# Mutating a minibinder against a Roadblock/LAMTOR2 domain protein

An alanine-rich helix gives a binder little to grip: its methyl groups form a shallow, nonpolar surface with no side-chain partners for hydrogen bonds. The site considered here, on a Roadblock/LAMTOR2 domain-containing protein from a Chloroflexota bacterium, sets such a helix beside charged side chains and a loop bearing an aspartate and a phenylalanine. The problem is to cover the nonpolar surface while accommodating the polar groups around it.

Target sequence: MTTKLTELLRTFQASTPGVLGAGVISADGFAIASELPQSVEERRVAAMAAAMLALGEQTTTEFEHGRLKRVFIEGTDGYTIIMSVGTEAVLSVVARKDAKLGLVFLQMERTAQALREAMA

Starting binder, 90 residues: NNPDTPEDREVAEEAMEEVRELAEELVRNGGRIDEGRFAEIAQRLSEKIIHLSDKNARKVKRLTRRLAKETNSLPLTLLLVILIMAVANR

Backbone model:
Amino acid sequence: MTTKLTELLRTFQASTPGVLGAGVISADGFAIASELPQSVEERRVAAMAAAMLALGEQTTTEFEHGRLKRVFIEGTDGYTIIMSVGTEAVLSVVARKDAKLGLVFLQMERTAQALREAMA
Amino acid sequence: NNPDTPEDREVAEEAMEEVRELAEELVRNGGRIDEGRFAEIAQRLSEKIIHLSDKNARKVKRLTRRLAKETNSLPLTLLLVILIMAVANR
Repeated sequence: MTTKLTELLRTFQASTPGVLGAGVISADGFAIASELPQSVEERRVAAMAAAMLALGEQTTTEFEHGRLKRVFIEGTDGYTIIMSVGTEAVLSVVARKDAKLGLVFLQMERTAQALREAMA
Repeated sequence: NNPDTPEDREVAEEAMEEVRELAEELVRNGGRIDEGRFAEIAQRLSEKIIHLSDKNARKVKRLTRRLAKETNSLPLTLLLVILIMAVANR
């Protein structure tokens, strides 16, 4: 299971220029699999992704937007994006500012679907 | 690295009961809670969860998440975030 998830993350990163790291994180804030730069602390990335999921889900419920699709954070020098993987996990991605967001979103959707199938 | 002992499980059950009681209170009070009372509950639960095994801390967080979604509760969602961060920073 974990080896397959790691392979999916590596494939995603290889096919998506500008991605600095990716992780599959449980809704309760634990990294299930990750490919993160050594400069980041996996535990903190996992906690932040789970917090964004919780608040994102609350937001979409409050405004009747349906199920959460993604949370997109834009900084001056980069992006963080999370996307739901089923009901109990998220795909979290960190990208450089020069990443092509259309491609990032497309490849994230493909990867999230593959992750759902691998985790089912 | 905290072990999953009978004592650890007992503390986890106490924490989960506190979360259930908060959820019931929120339902009775139209989704509202006094800010000071919420802070006391969050602080108490945070102190318990940082000493739990990873397995039992996950149980408390999962229950909190389930109840937050079932009741559509911003206070329980905020509690979940607080507990996630407390475990991450212990």

All structures and binding effects described here are computed, and none is measured.

At the start, the binder's third helix presents Arg58, Lys61 and Arg62 to target Asp28, while its Arg65 and Lys69 pair with target Glu57. Its fourth helix lays Thr77, Val81, Ile84 and Met85 along the target helix carrying Ala47, Ala50, Ala51 and Ala54. Each step makes one mutation in the working design, the best design so far, and is compared with it.

## 1. Alanine in place of Arg62

With alanine in place of Arg62, the binder is predicted to bind worse. The arginine, on the third helix, rests against target Asp28 and forms a salt bridge with it, whereas alanine makes no lasting contact. That charge pair appears useful even with other basic residues nearby. Arg62 stays.

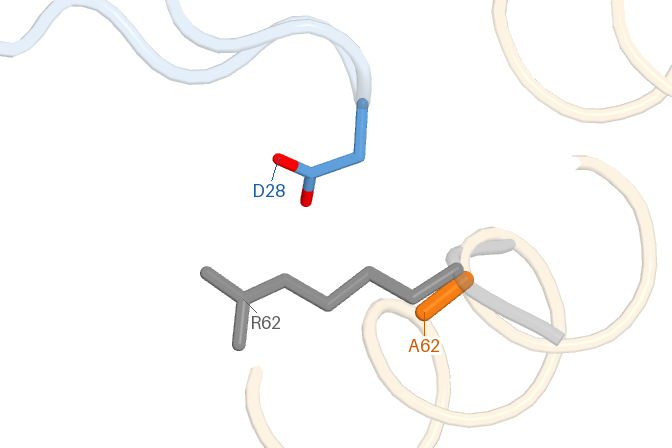
Alanine in place of binder Arg62 near target Asp28, with the old side chain gray, the new one orange and target residues blue. The close-ups each come from a single predicted structure, whose polar contacts are dashed; the discussion ignores those that don't recur across predictions.

## 2. Leucine in place of Lys61

Leucine in place of Lys61 gives a design that is predicted to bind better. The lysine, also on the third helix, touches target Asp28 and hydrogen-bonds to its backbone; leucine keeps the touch without the bond. Elsewhere, binder Asp54 comes against target Phe30, and binder Ala88 loses its backbone hydrogen bond to target Arg43.

Leucine favors helices and is easier to shield from water than lysine, which may outweigh the lost bonds. Leu61 enters the working design.

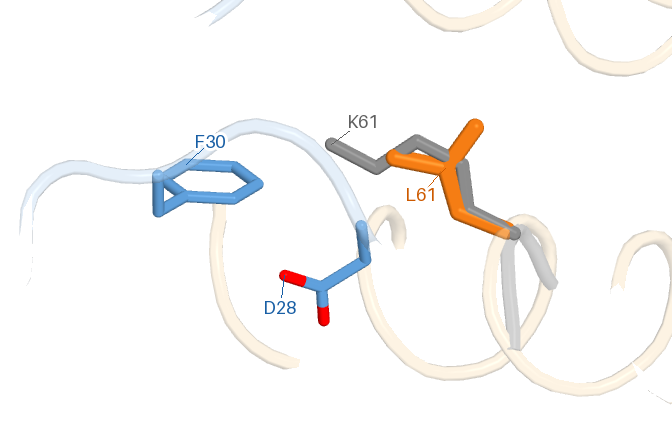
Leucine in place of binder Lys61, with target Asp28 and Phe30.

## 3. Isoleucine in place of Arg58

The variant with isoleucine in place of Arg58 is predicted to bind worse. From the third helix, arginine lies against target Phe30 and Asp28 and forms a salt bridge with the aspartate. Isoleucine keeps only Phe30, although binder Ala88 regains its bond to target Arg43. Nonpolar contact seems a poor substitute for a long side chain that also supplies charge, and the mutation is dropped.

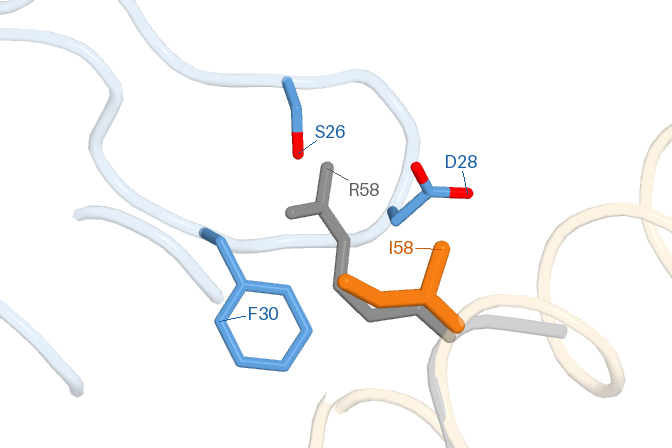
Isoleucine in place of binder Arg58, with target Ser26, Asp28 and Phe30.

## 4. Arginine in place of Gln43

Arginine in place of the binder's Gln43 is predicted to leave binding about the same. Neither residue holds a contact with the target from this position on the second helix, so the added charge has no evident partner. The bond from binder Ala88 to target Arg43 reappears without clear benefit. The working design is unchanged.

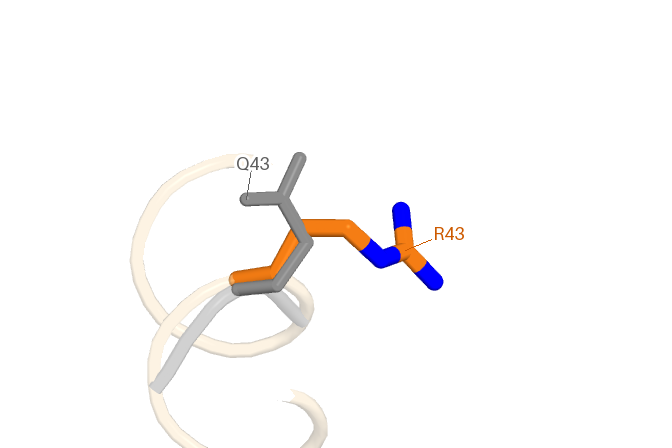
Arginine in place of binder Gln43, with no target residue close enough to be drawn.

## 5. Proline in place of Asp54

With proline in place of Asp54, the design is predicted to bind far worse. The aspartate, on the third helix, leans on target Phe30, and proline does not. Binder Leu61 and Val87 now meet that ring, while binder Arg58 no longer lies snugly against target Asp28. Proline lacks a backbone NH and restricts backbone geometry, so it may disturb the helix that presents the arginines. Asp54 is retained.

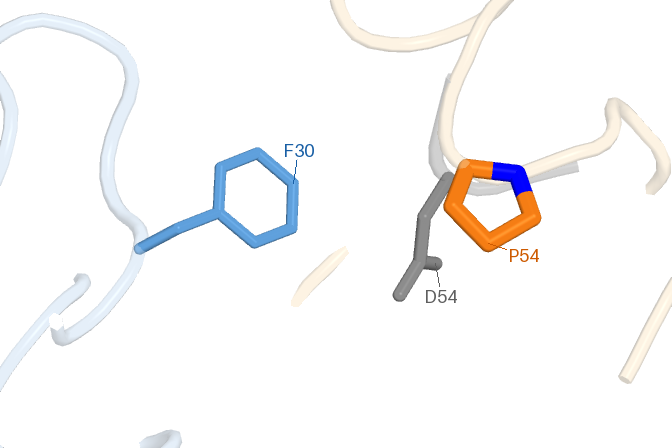
Proline in place of binder Asp54, with target Phe30.

## 6. Alanine in place of Thr77

Alanine in place of Thr77 yields a variant predicted to bind worse. On the fourth helix, threonine covers target Ala54 and Leu55 and hydrogen-bonds to target Gln58. Alanine touches only Gln58, and binder Asn72 picks up a contact with target Thr61. A lone methyl group is probably too small to cover the nonpolar patch, though this mutation removes bulk and a hydroxyl together. Thr77 stays.

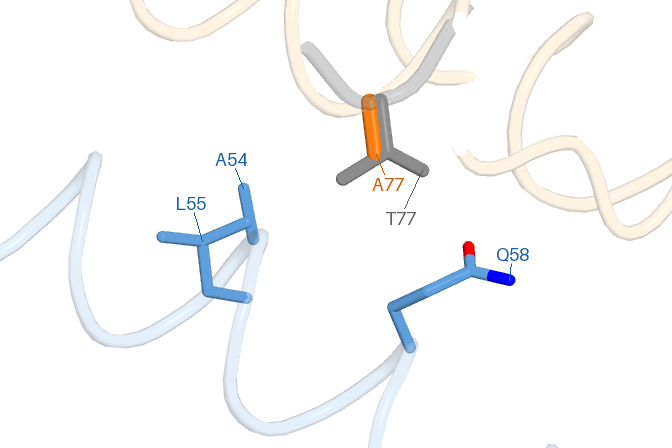
Alanine in place of binder Thr77, with target Ala54, Leu55 and Gln58.

## 7. Proline in place of Ile84

The binder with proline in place of Ile84 is predicted to bind far worse. Isoleucine, on the fourth helix, spans target Ala47 and Ala50, while proline reaches only Ala47. New contacts from binder Leu80 to target Ala54 and from binder Ala88 to target Arg43 do not compensate. A poorer fit and a strained helix could both contribute. The mutation is set aside.

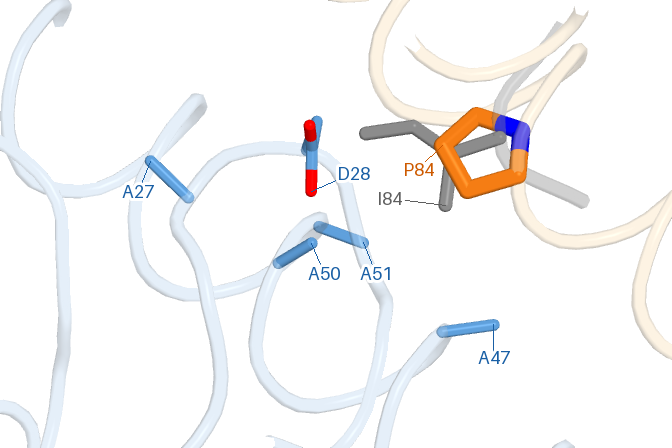
Proline in place of binder Ile84, with target Ala27, Asp28, Ala47, Ala50 and Ala51.

## 8. Tryptophan in place of Leu80

Given tryptophan in place of Leu80, the binder is predicted to bind far worse. Leucine, on the fourth helix, only grazes target Ala54. The tryptophan variant cannot be placed reliably on the target, so its contacts are unknown. One plausible reading is that the large, rigid indole has no room between the proteins. Leu80 remains.

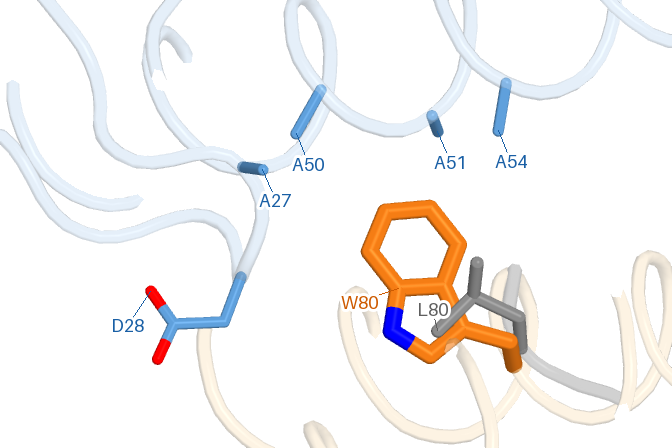
Tryptophan in place of binder Leu80, in an uncertain pose, with target Ala27, Asp28, Ala50, Ala51 and Ala54.

## 9. Glutamine in place of Leu80

Glutamine in place of Leu80 produces a design predicted to bind better. Like leucine, it just brushes target Ala54, and it also skims target Ala27. The clearer changes are farther along the fourth helix, where binder Met85 gains target Met48 and binder Val87 gains target Phe30.

A slim, flexible side chain may let the helix settle where tryptophan would obstruct it, though glutamine's own faint contacts do not explain the gain. The working design takes Gln80.

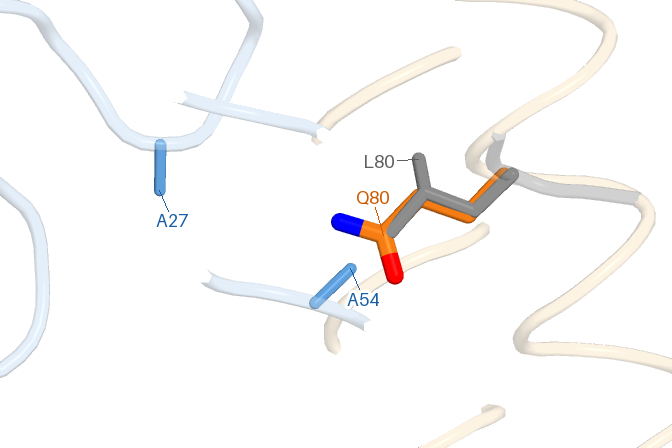
Glutamine in place of binder Leu80, with target Ala27 and Ala54.

## 10. Histidine in place of Arg58

With histidine in place of Arg58, the variant is predicted to bind far worse. Histidine touches target Asp28 and hydrogen-bonds to it, but gives up both the salt bridge and target Phe30. Binder Leu61 takes up contact with Phe30, and binder Met85 leaves target Met48. The backbone of binder Val87 bonds to target Arg43, while binder Arg90 comes near that like charge.

Isoleucine keeps the ring and the shorter, mostly neutral histidine keeps the aspartate, suggesting that arginine's advantage lies in serving both with a positive charge. Arg58 stays.

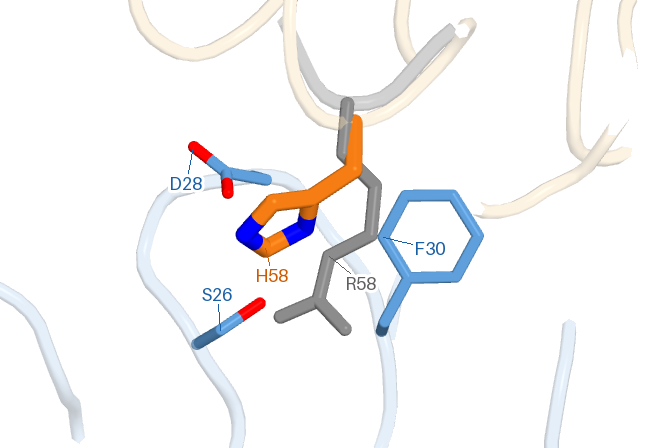
Histidine in place of binder Arg58, with target Ser26, Asp28 and Phe30.

## 11. Aspartate in place of Asn2

The design with aspartate in place of Asn2 is predicted to bind about as well as before. The position lies in the binder's N-terminal loop, where neither residue engages the target. Binder Asn89 loses its hydrogen bond to target Arg44 at no apparent cost. The mutation is not carried forward.

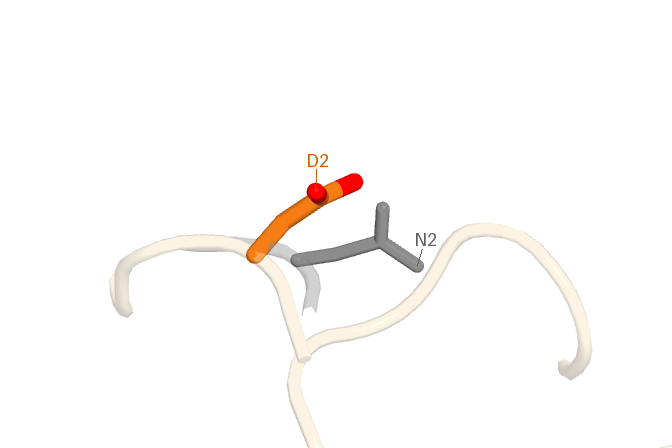
Aspartate in place of binder Asn2, with no target residue near enough to show.

## 12. Valine in place of Ile84

Valine in place of Ile84 leaves the binder predicted to bind far worse. One carbon smaller, valine keeps target Ala47 but misses Ala50, as proline does. Binder Met85 also parts from target Met48, and binder Val87 from target Phe30. Because the target's alanines project so little, the binder probably has to supply the reach. Ile84 is kept.

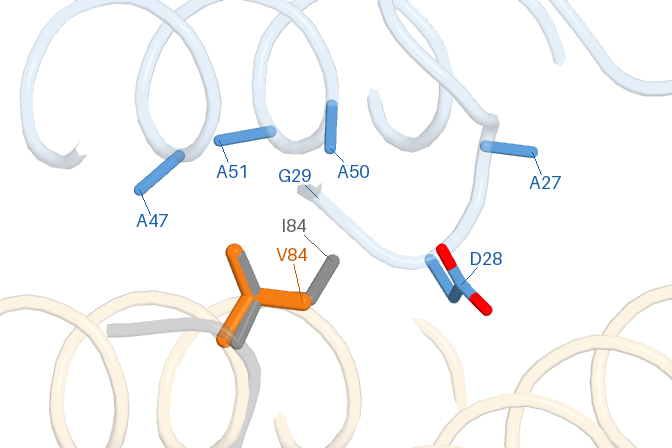
Valine in place of binder Ile84, with target Ala27, Asp28, Gly29, Ala47, Ala50 and Ala51.

## 13. Leucine in place of Val81

A binder carrying leucine in place of Val81 is predicted to bind far worse. Valine, on the fourth helix, sits against target Ala51 and Leu55; leucine, though larger, touches only Ala51. Binder Met85 again loses target Met48, and binder Val87 loses target Phe30. The longer side chain may prop the helix away from this shallow surface. Val81 stays.

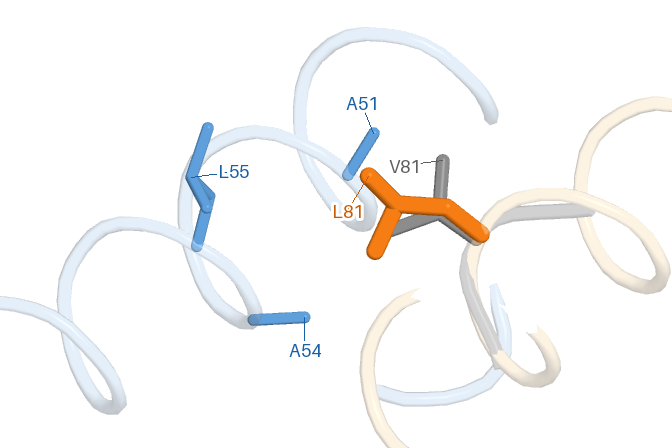
Leucine in place of binder Val81, with target Ala51, Ala54 and Leu55.

## 14. Glycine in place of Asn72

With glycine in place of Asn72, the design is predicted to bind better. In the loop between the third and fourth helices, asparagine rests on target Thr61; glycine instead makes a backbone hydrogen bond to target Gln58. Binder Val87 gains a backbone bond to target Arg43, although binder Arg90 also approaches that positive residue.

Glycine permits backbone angles that are costly for other residues, which may help the loop turn toward Gln58. Gly72 joins the working design.

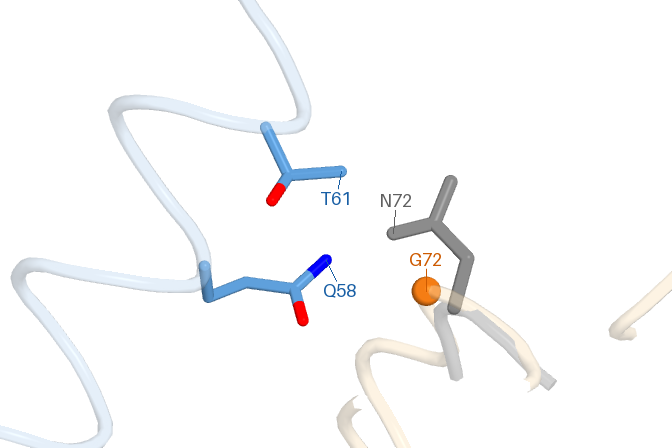
Glycine in place of binder Asn72, with target Gln58 and Thr61.

## 15. Phenylalanine in place of Ile84

The variant with phenylalanine in place of Ile84 is predicted to bind far worse. The ring keeps target Ala47 and Ala50 and adds target Asp28, Gly29 and Ala51, so lost contact cannot explain the result. It may crowd the space between the target's helix and loop. Taken with proline and valine, this suggests a narrow requirement for size and shape. Ile84 remains.

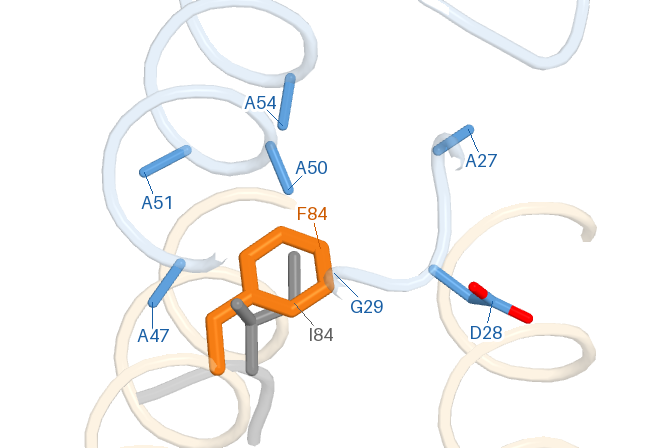
Phenylalanine in place of binder Ile84, with target Ala27, Asp28, Gly29, Ala47, Ala50, Ala51 and Ala54.

## 16. Threonine in place of Val87

Threonine in place of Val87 gives a binder predicted to bind worse. Both residues touch target Phe30 from near the end of the fourth helix, but threonine lacks valine's backbone hydrogen bond to target Arg43. Their shapes are similar, so the cost may come from putting a hydroxyl beside an aromatic ring that a methyl suits better. Val87 is retained.

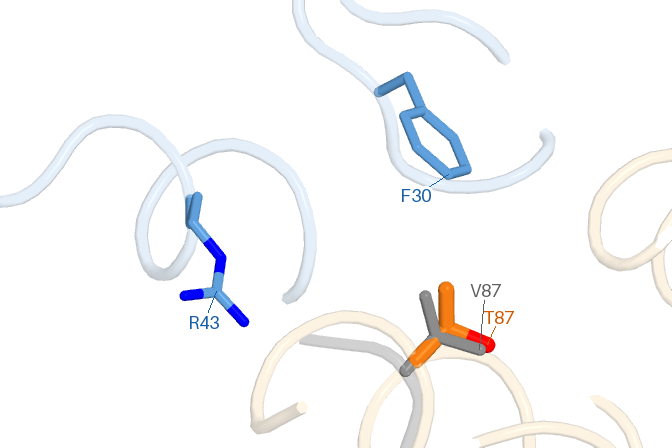
Threonine in place of binder Val87, with target Phe30 and Arg43.

## 17. Valine in place of Thr77

With valine in place of Thr77, the design is predicted to bind about the same. Valine still touches target Ala54 and Gln58, but loses target Leu55 and the hydrogen bond to Gln58. Binder Leu74 also leaves target Gln58, binder Val81 leaves target Leu55, and binder Val87 loses its bond to target Arg43.

The contacts do not explain why these losses cost so little. Set against alanine, the result suggests that branched bulk matters more here than the hydroxyl. The working design keeps Thr77.

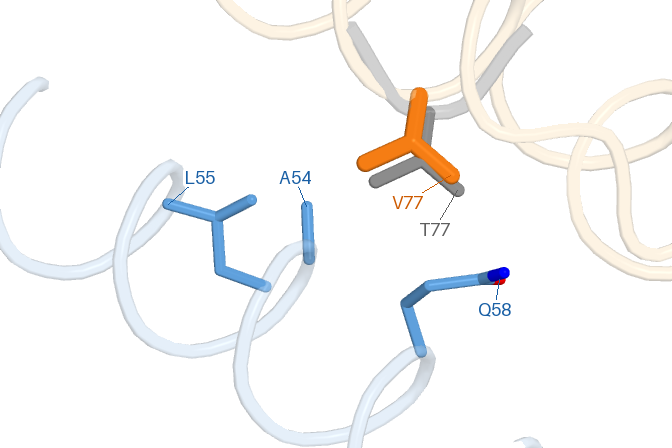
Valine in place of binder Thr77, with target Ala54, Leu55 and Gln58.

## The resulting design

The best design is the one from step 14, carrying Leu61, Gln80 and Gly72. It is predicted to bind far better than the starting binder, and its interface is modelled with confidence.

Final sequence: NNPDTPEDREVAEEAMEEVRELAEELVRNGGRIDEGRFAEIAQRLSEKIIHLSDKNARKVLRLTRRLAKETGSLPLTLLQVILIMAVANR

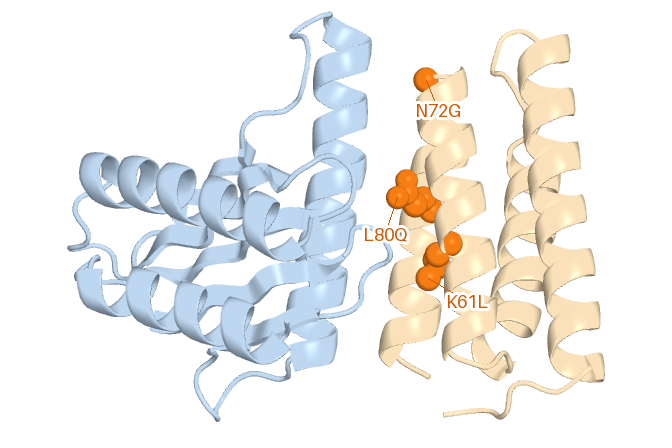
The whole final complex, with the target pale blue, the binder pale orange and the side chains that differ from the start as orange spheres.

## What this target wants from a binder

Along the target's alanine-rich helix, the predictions favor closely sized aliphatic side chains: binder Ile84 over target Ala47 and Ala50, and binder Val81 over target Ala51 and Leu55. Binder position 77 takes a small branched residue, threonine or valine. Flexible glutamine is preferred at position 80, and glycine at position 72, where the backbone meets target Gln58.

At the target's loop, the predictions favor binder Arg58 and Arg62 paired with target Asp28, leucine beside them at position 61, and nonpolar Val87 against target Phe30. Binder Arg65 pairs with target Glu57 and Glu88, binder Lys69 with Glu57, and binder Met85 covers target Ala47 and Met48, though no mutation tests these positions.

The predictions argue against removing the arginines at binder positions 58 and 62, shrinking 77 or 84, lengthening 81, adding a hydroxyl at 87, and placing aromatic rings at 80 or 84 or proline in the interface helices. Charge changes at positions 2 and 43, away from the target, offer no predicted gain. On this shallow site, fit appears to matter more than the sheer extent of contact.